Q: The target is a DUF7455 domain-containing protein, possibly just one domain of it: MTTAVATRELTAMDRCDRCGAQAYVRVVLESSGGELLFCGHHARQHEPQLRSKAAEWQDETGRLRETPAMAAE

The starting binder is a nanobody: QVQLVESGGGSVQAGGSLRLSCAASGSDLENIFLAWFRQAPGKGREGVAVITYKAVYADAVKGRFTISQDNAKNTLYLQMNSLKPEDTAMYYCAAVSLPYFVRGSLKASDYDYWGQGTQVTVSS

This is the structural model for those sequences.
């Protein structure tokens, strides 16, 4: 049984490793223990390559539906 | 599959400047990250700079070299100012695929694809 191991909430200081937008997904790689951070778009784009290689997959993209970034405009 | 082609190398006097370019081509370019390395005669490949959305530099080049990237052209640049004789080396563009990316890494073993290199020679 694999559970998400989230010890902290991702914040605006967490930036997508691909584009620098706010990250909502944190991936810890099984082989290296290395951490990757992604925005929702890049997390979906790269999930096929990464999901089976992840020791941890912390997905906070549900926050996008609950509190859209534009709601505070 | 990624091909990397460096250009812009040459000979220059100490204190001079050069600008290197690396053109990336091939498939899956959205899944790679690019970096600059160098190798002086008789030494191993040493990381110089890597960029994603921000740059990380080796201490020896901070303040003198500037890495930049044009994503629309899939081109990586290295502006080298205030060049010193110890900067003499073959300069390589290197790439790694996303599943193997290590944020900010300047270790050659973390990169899978390599160009042929462009020679930079700095005379005293």
């Amino acid at each position: 049984m694999t559970t998400a191991v989230a010890t902290r909430e991702l914040t605006a200081m967490d930036r997508c490793d691909r584009c620098g937008a706010q990250a909502y997904v944190r991936v810890v790689l099984e082989s290296s223990g290395g951490e990757l951070l992604f925005c929702g778009h890049h997390a979906r784009q790269h999930e096929p390559q990464l999901r089976s290689k992840a020791a941890e997959w912390q997905d906070e993209t549900g926050r996008l539906r609950e509190t859209p970034a534009m709601a505070a405009e | 599959q990624v091909q990397l082609v460096e250009s812009g190398g040459g000979s220059v006097q100490a204190g001079g400047s050069l600008r290197l370019s690396c053109a990336a081509s091939g498939s899956d370019l959205e899944n790679i990250f690019l970096a600059w390395f160098r190798q002086a005669p008789g030494k191993g490949r040493e990381g110089v700079a890597v960029i994603t959305y921000k740059a990380v530099y080796a201490d020896a080049v901070k303040g003198r070299f500037t890495i930049s990237q044009d994503n629309a052209k899939n081109t990586l640049y290295l502006q080298m100012n205030s060049l010193k004789p110890e900067d003499t080396a073959m300069y390589y563009c290197a790439a790694v695929s996303l599943p193997y990316f290590v944020r900010g890494s300047l270790k050659a073993s973390d990169y899978d694809y390599w160009g042929q290199g462009t020679q930079v020679t700095v005379s005293s």

Where do they meet?

A: The site spans a target loop from R15 to G20, strand residues including L36 and F38, and helical residues from Q45 to K53. Numbering is sequential along each chain, not by an antibody scheme. All structures and outcomes here are predictions, with no measured affinities behind them.

Q: What do E30D in CDR1 and L98I in CDR3 do?

A: Predicted affinity increases, and this variant becomes the template, the design that further substitutions build on. E30 only grazes the target, whereas the shorter D30 rests against target Q45 and makes a backbone hydrogen bond to R18. I98 keeps leucine's contacts with target F38, H46 and L50, and binder Y100 gains contact with target K53. Neither substitution can be credited alone.

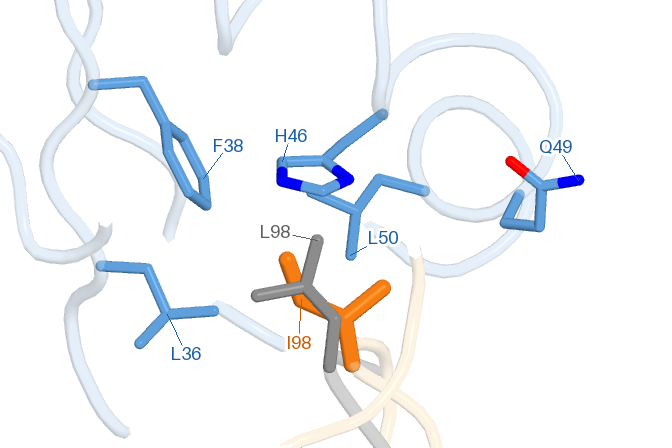
L98I is shown near target F38, H46 and L50, with the old side chain gray, the new one orange and target residues blue. Only one of the repeated predictions is pictured each time, with dashes for its possible hydrogen bonds; the text goes by what most predictions agree on, which may be fewer bonds.

Q: What about D30L with Y100W in CDR3?

A: The variant scores level with the template, which stays. L30 keeps aspartate's contacts, suggesting that the charge is dispensable. W100 still lies against target K53, though without tyrosine's hydrogen bond.

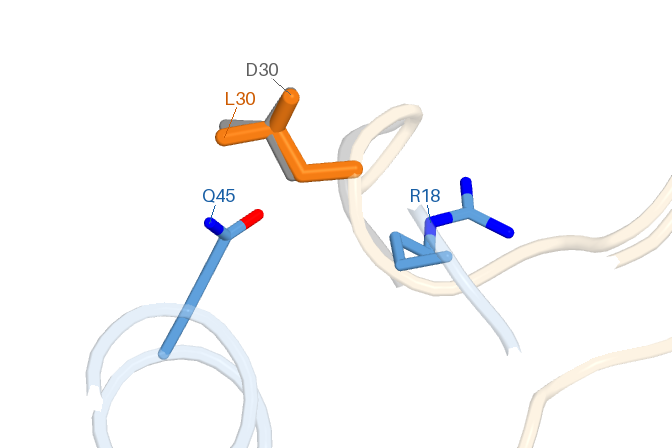
D30L is shown with target R18 and Q45.

Q: And L29V with I32L, both in CDR1?

A: Predicted affinity is about the same, so neither is kept. Binder residue 29 loses a marginal contact with target R18. Residue 32 still hydrogen-bonds to that arginine through the backbone, which leucine offers just as isoleucine does.

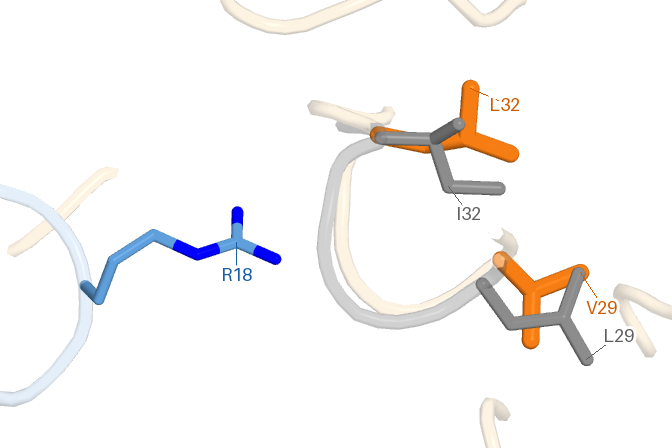
I32L and L29V appear beside target R18.

Q: How does Y53L in CDR2 fare with I98P?

A: It scores far below the template. Y53 covers target R15, D17, C19 and G20, and I98 sits against target F38, H46 and L50, but the variant cannot be placed reliably. Losing the broad ring or constraining CDR3 with proline could each be responsible.

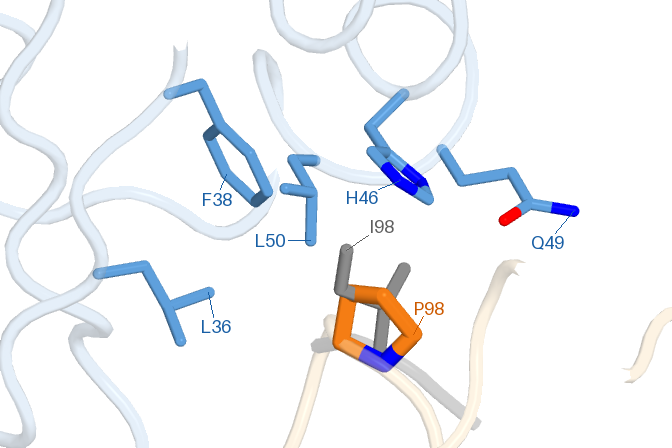
I98P is shown with target L36, F38, H46 and L50.

Q: What follows from P99S and F101W in CDR3?

A: Predicted affinity holds steady, and the template stands. S99 gives up proline's contacts with target Q49 and L50 but hydrogen-bonds to K53. The larger W101 keeps target L36 and also reaches D17, so gains and losses may cancel.

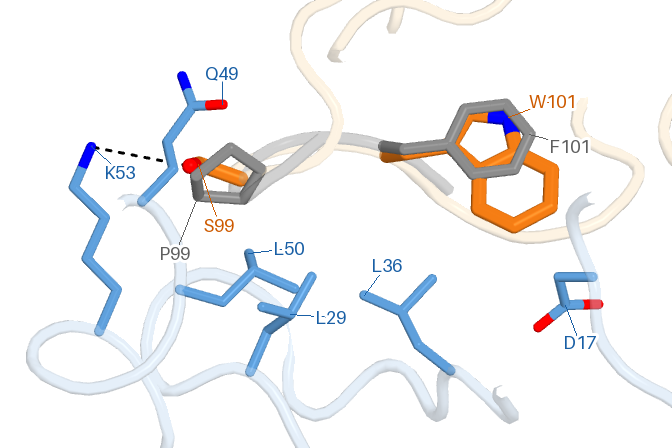
P99S and F101W appear among target D17, L36, Q49, L50 and K53.

Q: What about F33N in CDR1 with F101T?

A: This is a much poorer predicted binder, with no dependable docking. In the template, F33 lies against target R18 and F101 against target L36. Small polar side chains probably cannot replace those ring surfaces, though the two losses cannot be separated.

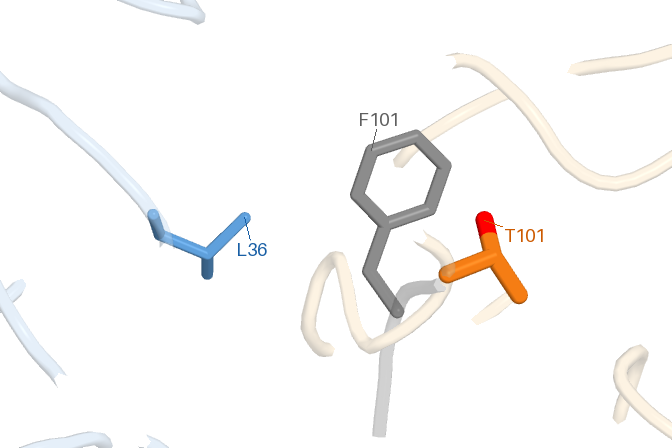
F101T is shown near target L36, with the variant laid onto the earlier design's pose.

Q: And F33P with Y100R?

A: Predicted affinity decreases sharply, and the binding geometry is uncertain. The rings that meet target R18 and K53 are both gone. Proline may distort CDR1, and arginine may be repelled by that lysine.

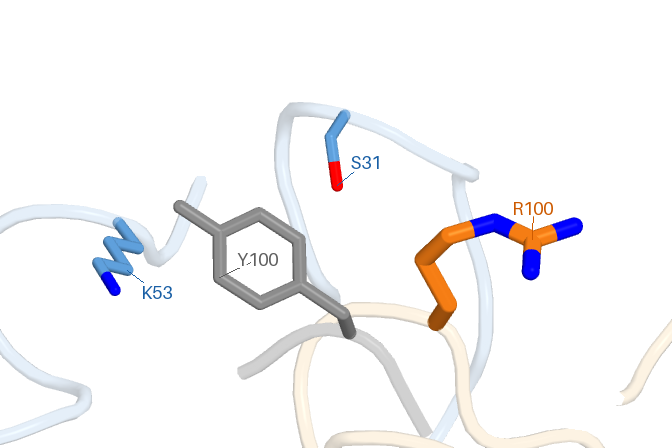
Y100R appears with target S31 and K53.

Q: What happens with N31Q in CDR1 and P99L?

A: The variant scores above the template and replaces it. Q31 stays against target Q49 but lacks asparagine's hydrogen bond to H46. L99 keeps target L50 and K53, losing Q49 and a backbone bond to S31, while binder F33 gains target D17. With so much lost, the contacts do not readily explain the improvement.

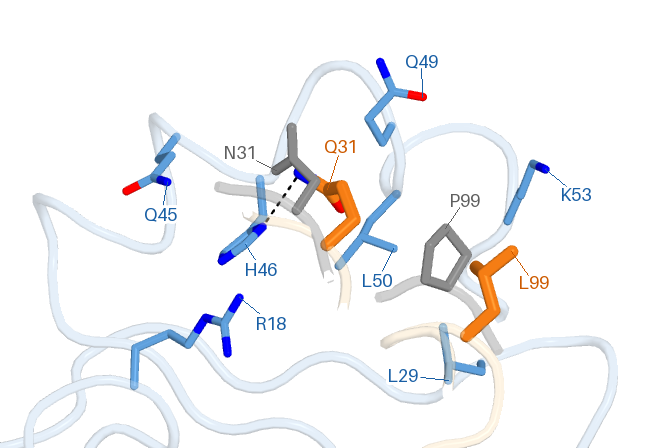
P99L and N31Q are shown with target H46, Q49, L50 and K53.

Q: How about F101I and R103Q in CDR3?

A: The pair scores far below the template and yields no trustworthy complex. F101 touches target D17 and L36, while R103 forms salt bridges with target D17 and E35. Neutral glutamine cannot pair charges that way, a plausible cause, although losing the ring may matter too.

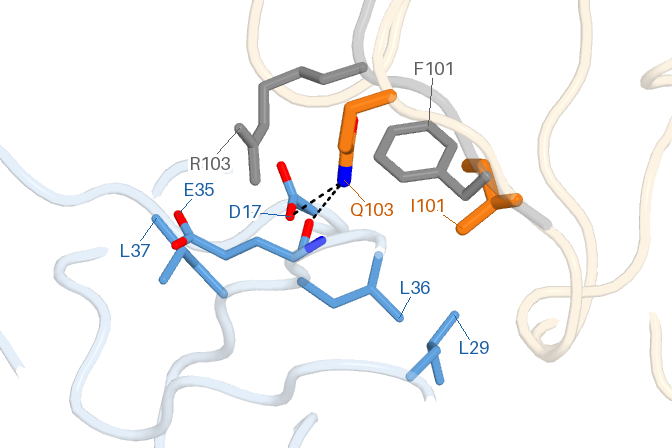
R103Q and F101I appear with target D17, E35, L36 and L37.

Q: What do D30F and F101W give?

A: They give a comparable predicted binder, which is not carried forward. F30 trades a hydrogen bond to target Q45 for contact across R18, H42, Q45 and H46, and W101 has the same partners as phenylalanine. A wider contact surface need not raise predicted affinity.

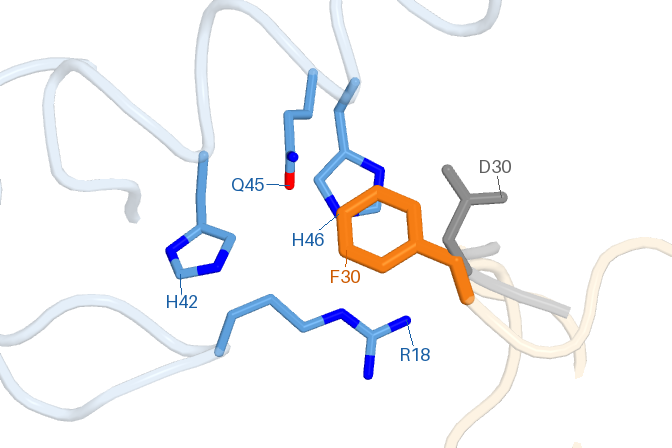
D30F is shown with target R18, H42, Q45 and H46.

Q: And I98H with Y100N?

A: Predicted affinity increases greatly, making this the template. H98 keeps target L36, F38 and H46, gives up L50 and adds a hydrogen bond to R18. Y100 leans on target S31, whereas N100 only brushes S32. Binder Y53 also gains target D17 and C19, and binder L99 exchanges target L50 for L29. Histidine may suit this partly polar patch by offering both a flat ring and a hydrogen-bond acceptor, but its effect is not isolated from that of Y100N.

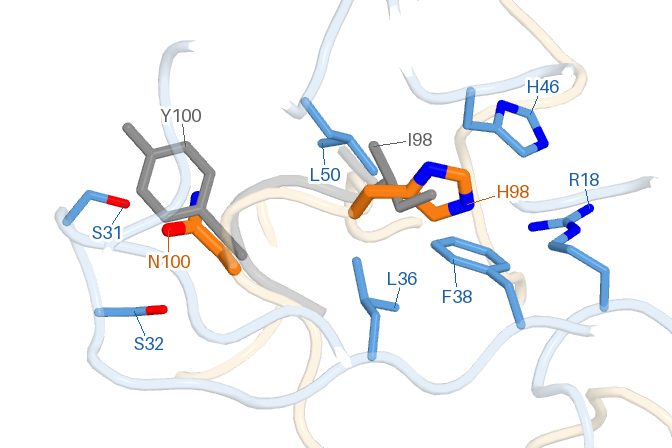
I98H and Y100N appear among target R18, S31, S32, L36, F38 and H46.

Q: What about Y53F with S109A in CDR3?

A: The variant scores alongside the template, which is retained. F53 covers the same target loop and adds C16, so the tyrosine hydroxyl looks unnecessary. Binder residue 109 makes no lasting contact in either form.

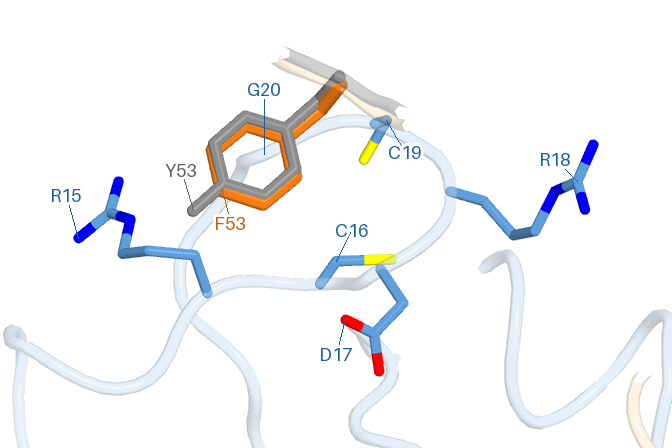
Y53F is shown against target R15 through G20.

Q: And Y53F with V56I in CDR2?

A: Predicted affinity is again essentially unchanged, and neither is adopted. F53 repeats those loop contacts, while neither valine nor isoleucine at 56 consistently reaches the target.

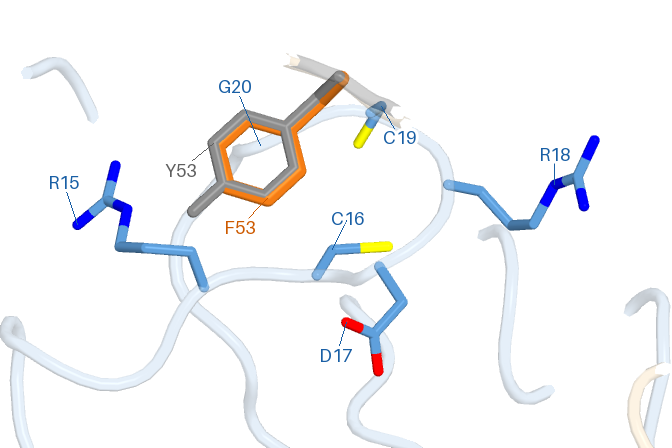
Y53F appears with target R15, C16, D17, R18, C19 and G20.

Q: What comes of Y53N with L99F?

A: This is a poorer predicted binder. N53 touches target R15 and hydrogen-bonds to its backbone, but leaves D17, C19 and G20. F99 shifts toward target Q49 and L50, losing L29 and a backbone bond to S32. Binder H98 also loses target F38 and its bond to R18. Reduced loop coverage, a displaced CDR3 or both may be the cause.

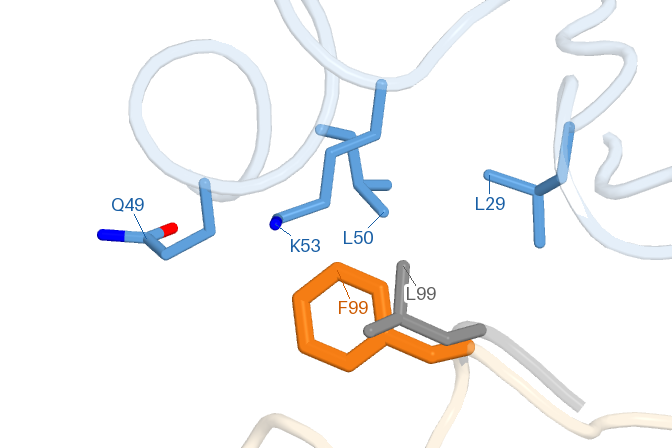
L99F is shown with target L29, Q49, L50 and K53.

Q: How do Q31L and I32Q fare?

A: They score far below the template, with no reliable placement. Q31 touches target Q49, and I32 bonds to target R18 through the backbone. Those contacts alone do not explain such a drop; perhaps a hydrophobic side chain at 32 supports the shape of CDR1.

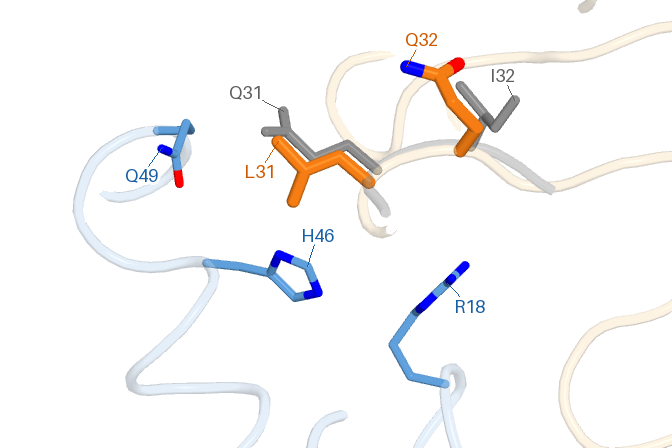
Q31L and I32Q appear with target R18, H46 and Q49.

Q: What about H98L with F101Y?

A: Predicted affinity decreases steeply. L98 touches target L36, H46 and L50 but loses F38 and the hydrogen bond to R18, and binder L99 loses target L29 and S32. Y101 keeps phenylalanine's contacts, which points toward position 98, though the added hydroxyl could contribute.

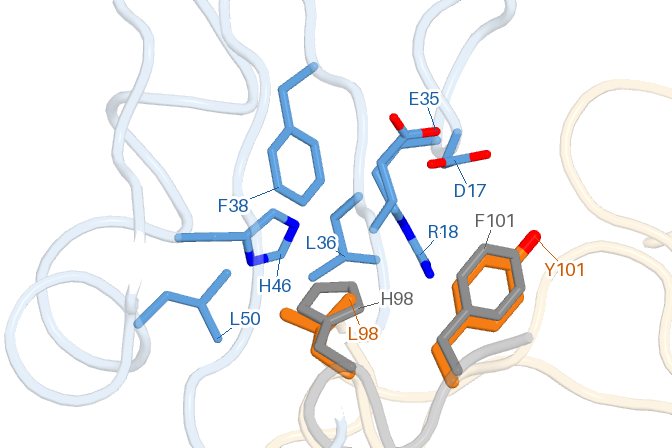
H98L and F101Y are shown with target D17, R18, L36, F38, H46 and L50.

Q: Which design is best overall?

A: The template carrying E30D, N31Q, L98H, P99L and Y100N scores far above the start and has a confidently predicted interface. Its sequence is: QVQLVESGGGSVQAGGSLRLSCAASGSDLDQIFLAWFRQAPGKGREGVAVITYKAVYADAVKGRFTISQDNAKNTLYLQMNSLKPEDTAMYYCAAVSHLNFVRGSLKASDYDYWGQGTQVTVSS

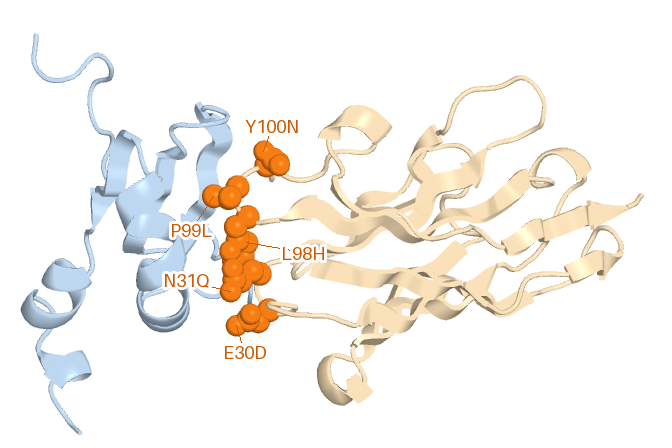
The whole final complex shows the target in pale blue and the binder in pale orange, with side chains that differ from the start as orange spheres.

Q: What does this target want from a binder?

A: The predictions favor aromatic rings around the target's D17 and R18 loop: binder F33, tyrosine or phenylalanine at 53, and phenylalanine or tryptophan at 101, which also meets target L36. They favor H98 linking target R18 to the L36, F38 and H46 patch, leucine at 99 against target L29 and K53, and positively charged R103 beside target D17 and E35. Binder position 32 accepts isoleucine or leucine, while 30 and 100 tolerate varied side chains.

Because the substitutions come in pairs, the warnings are inferences: avoid proline at 33 or 98, nonaromatic replacements at 33, 53 or 101, glutamine at 32 or 103, and a return to leucine at 98.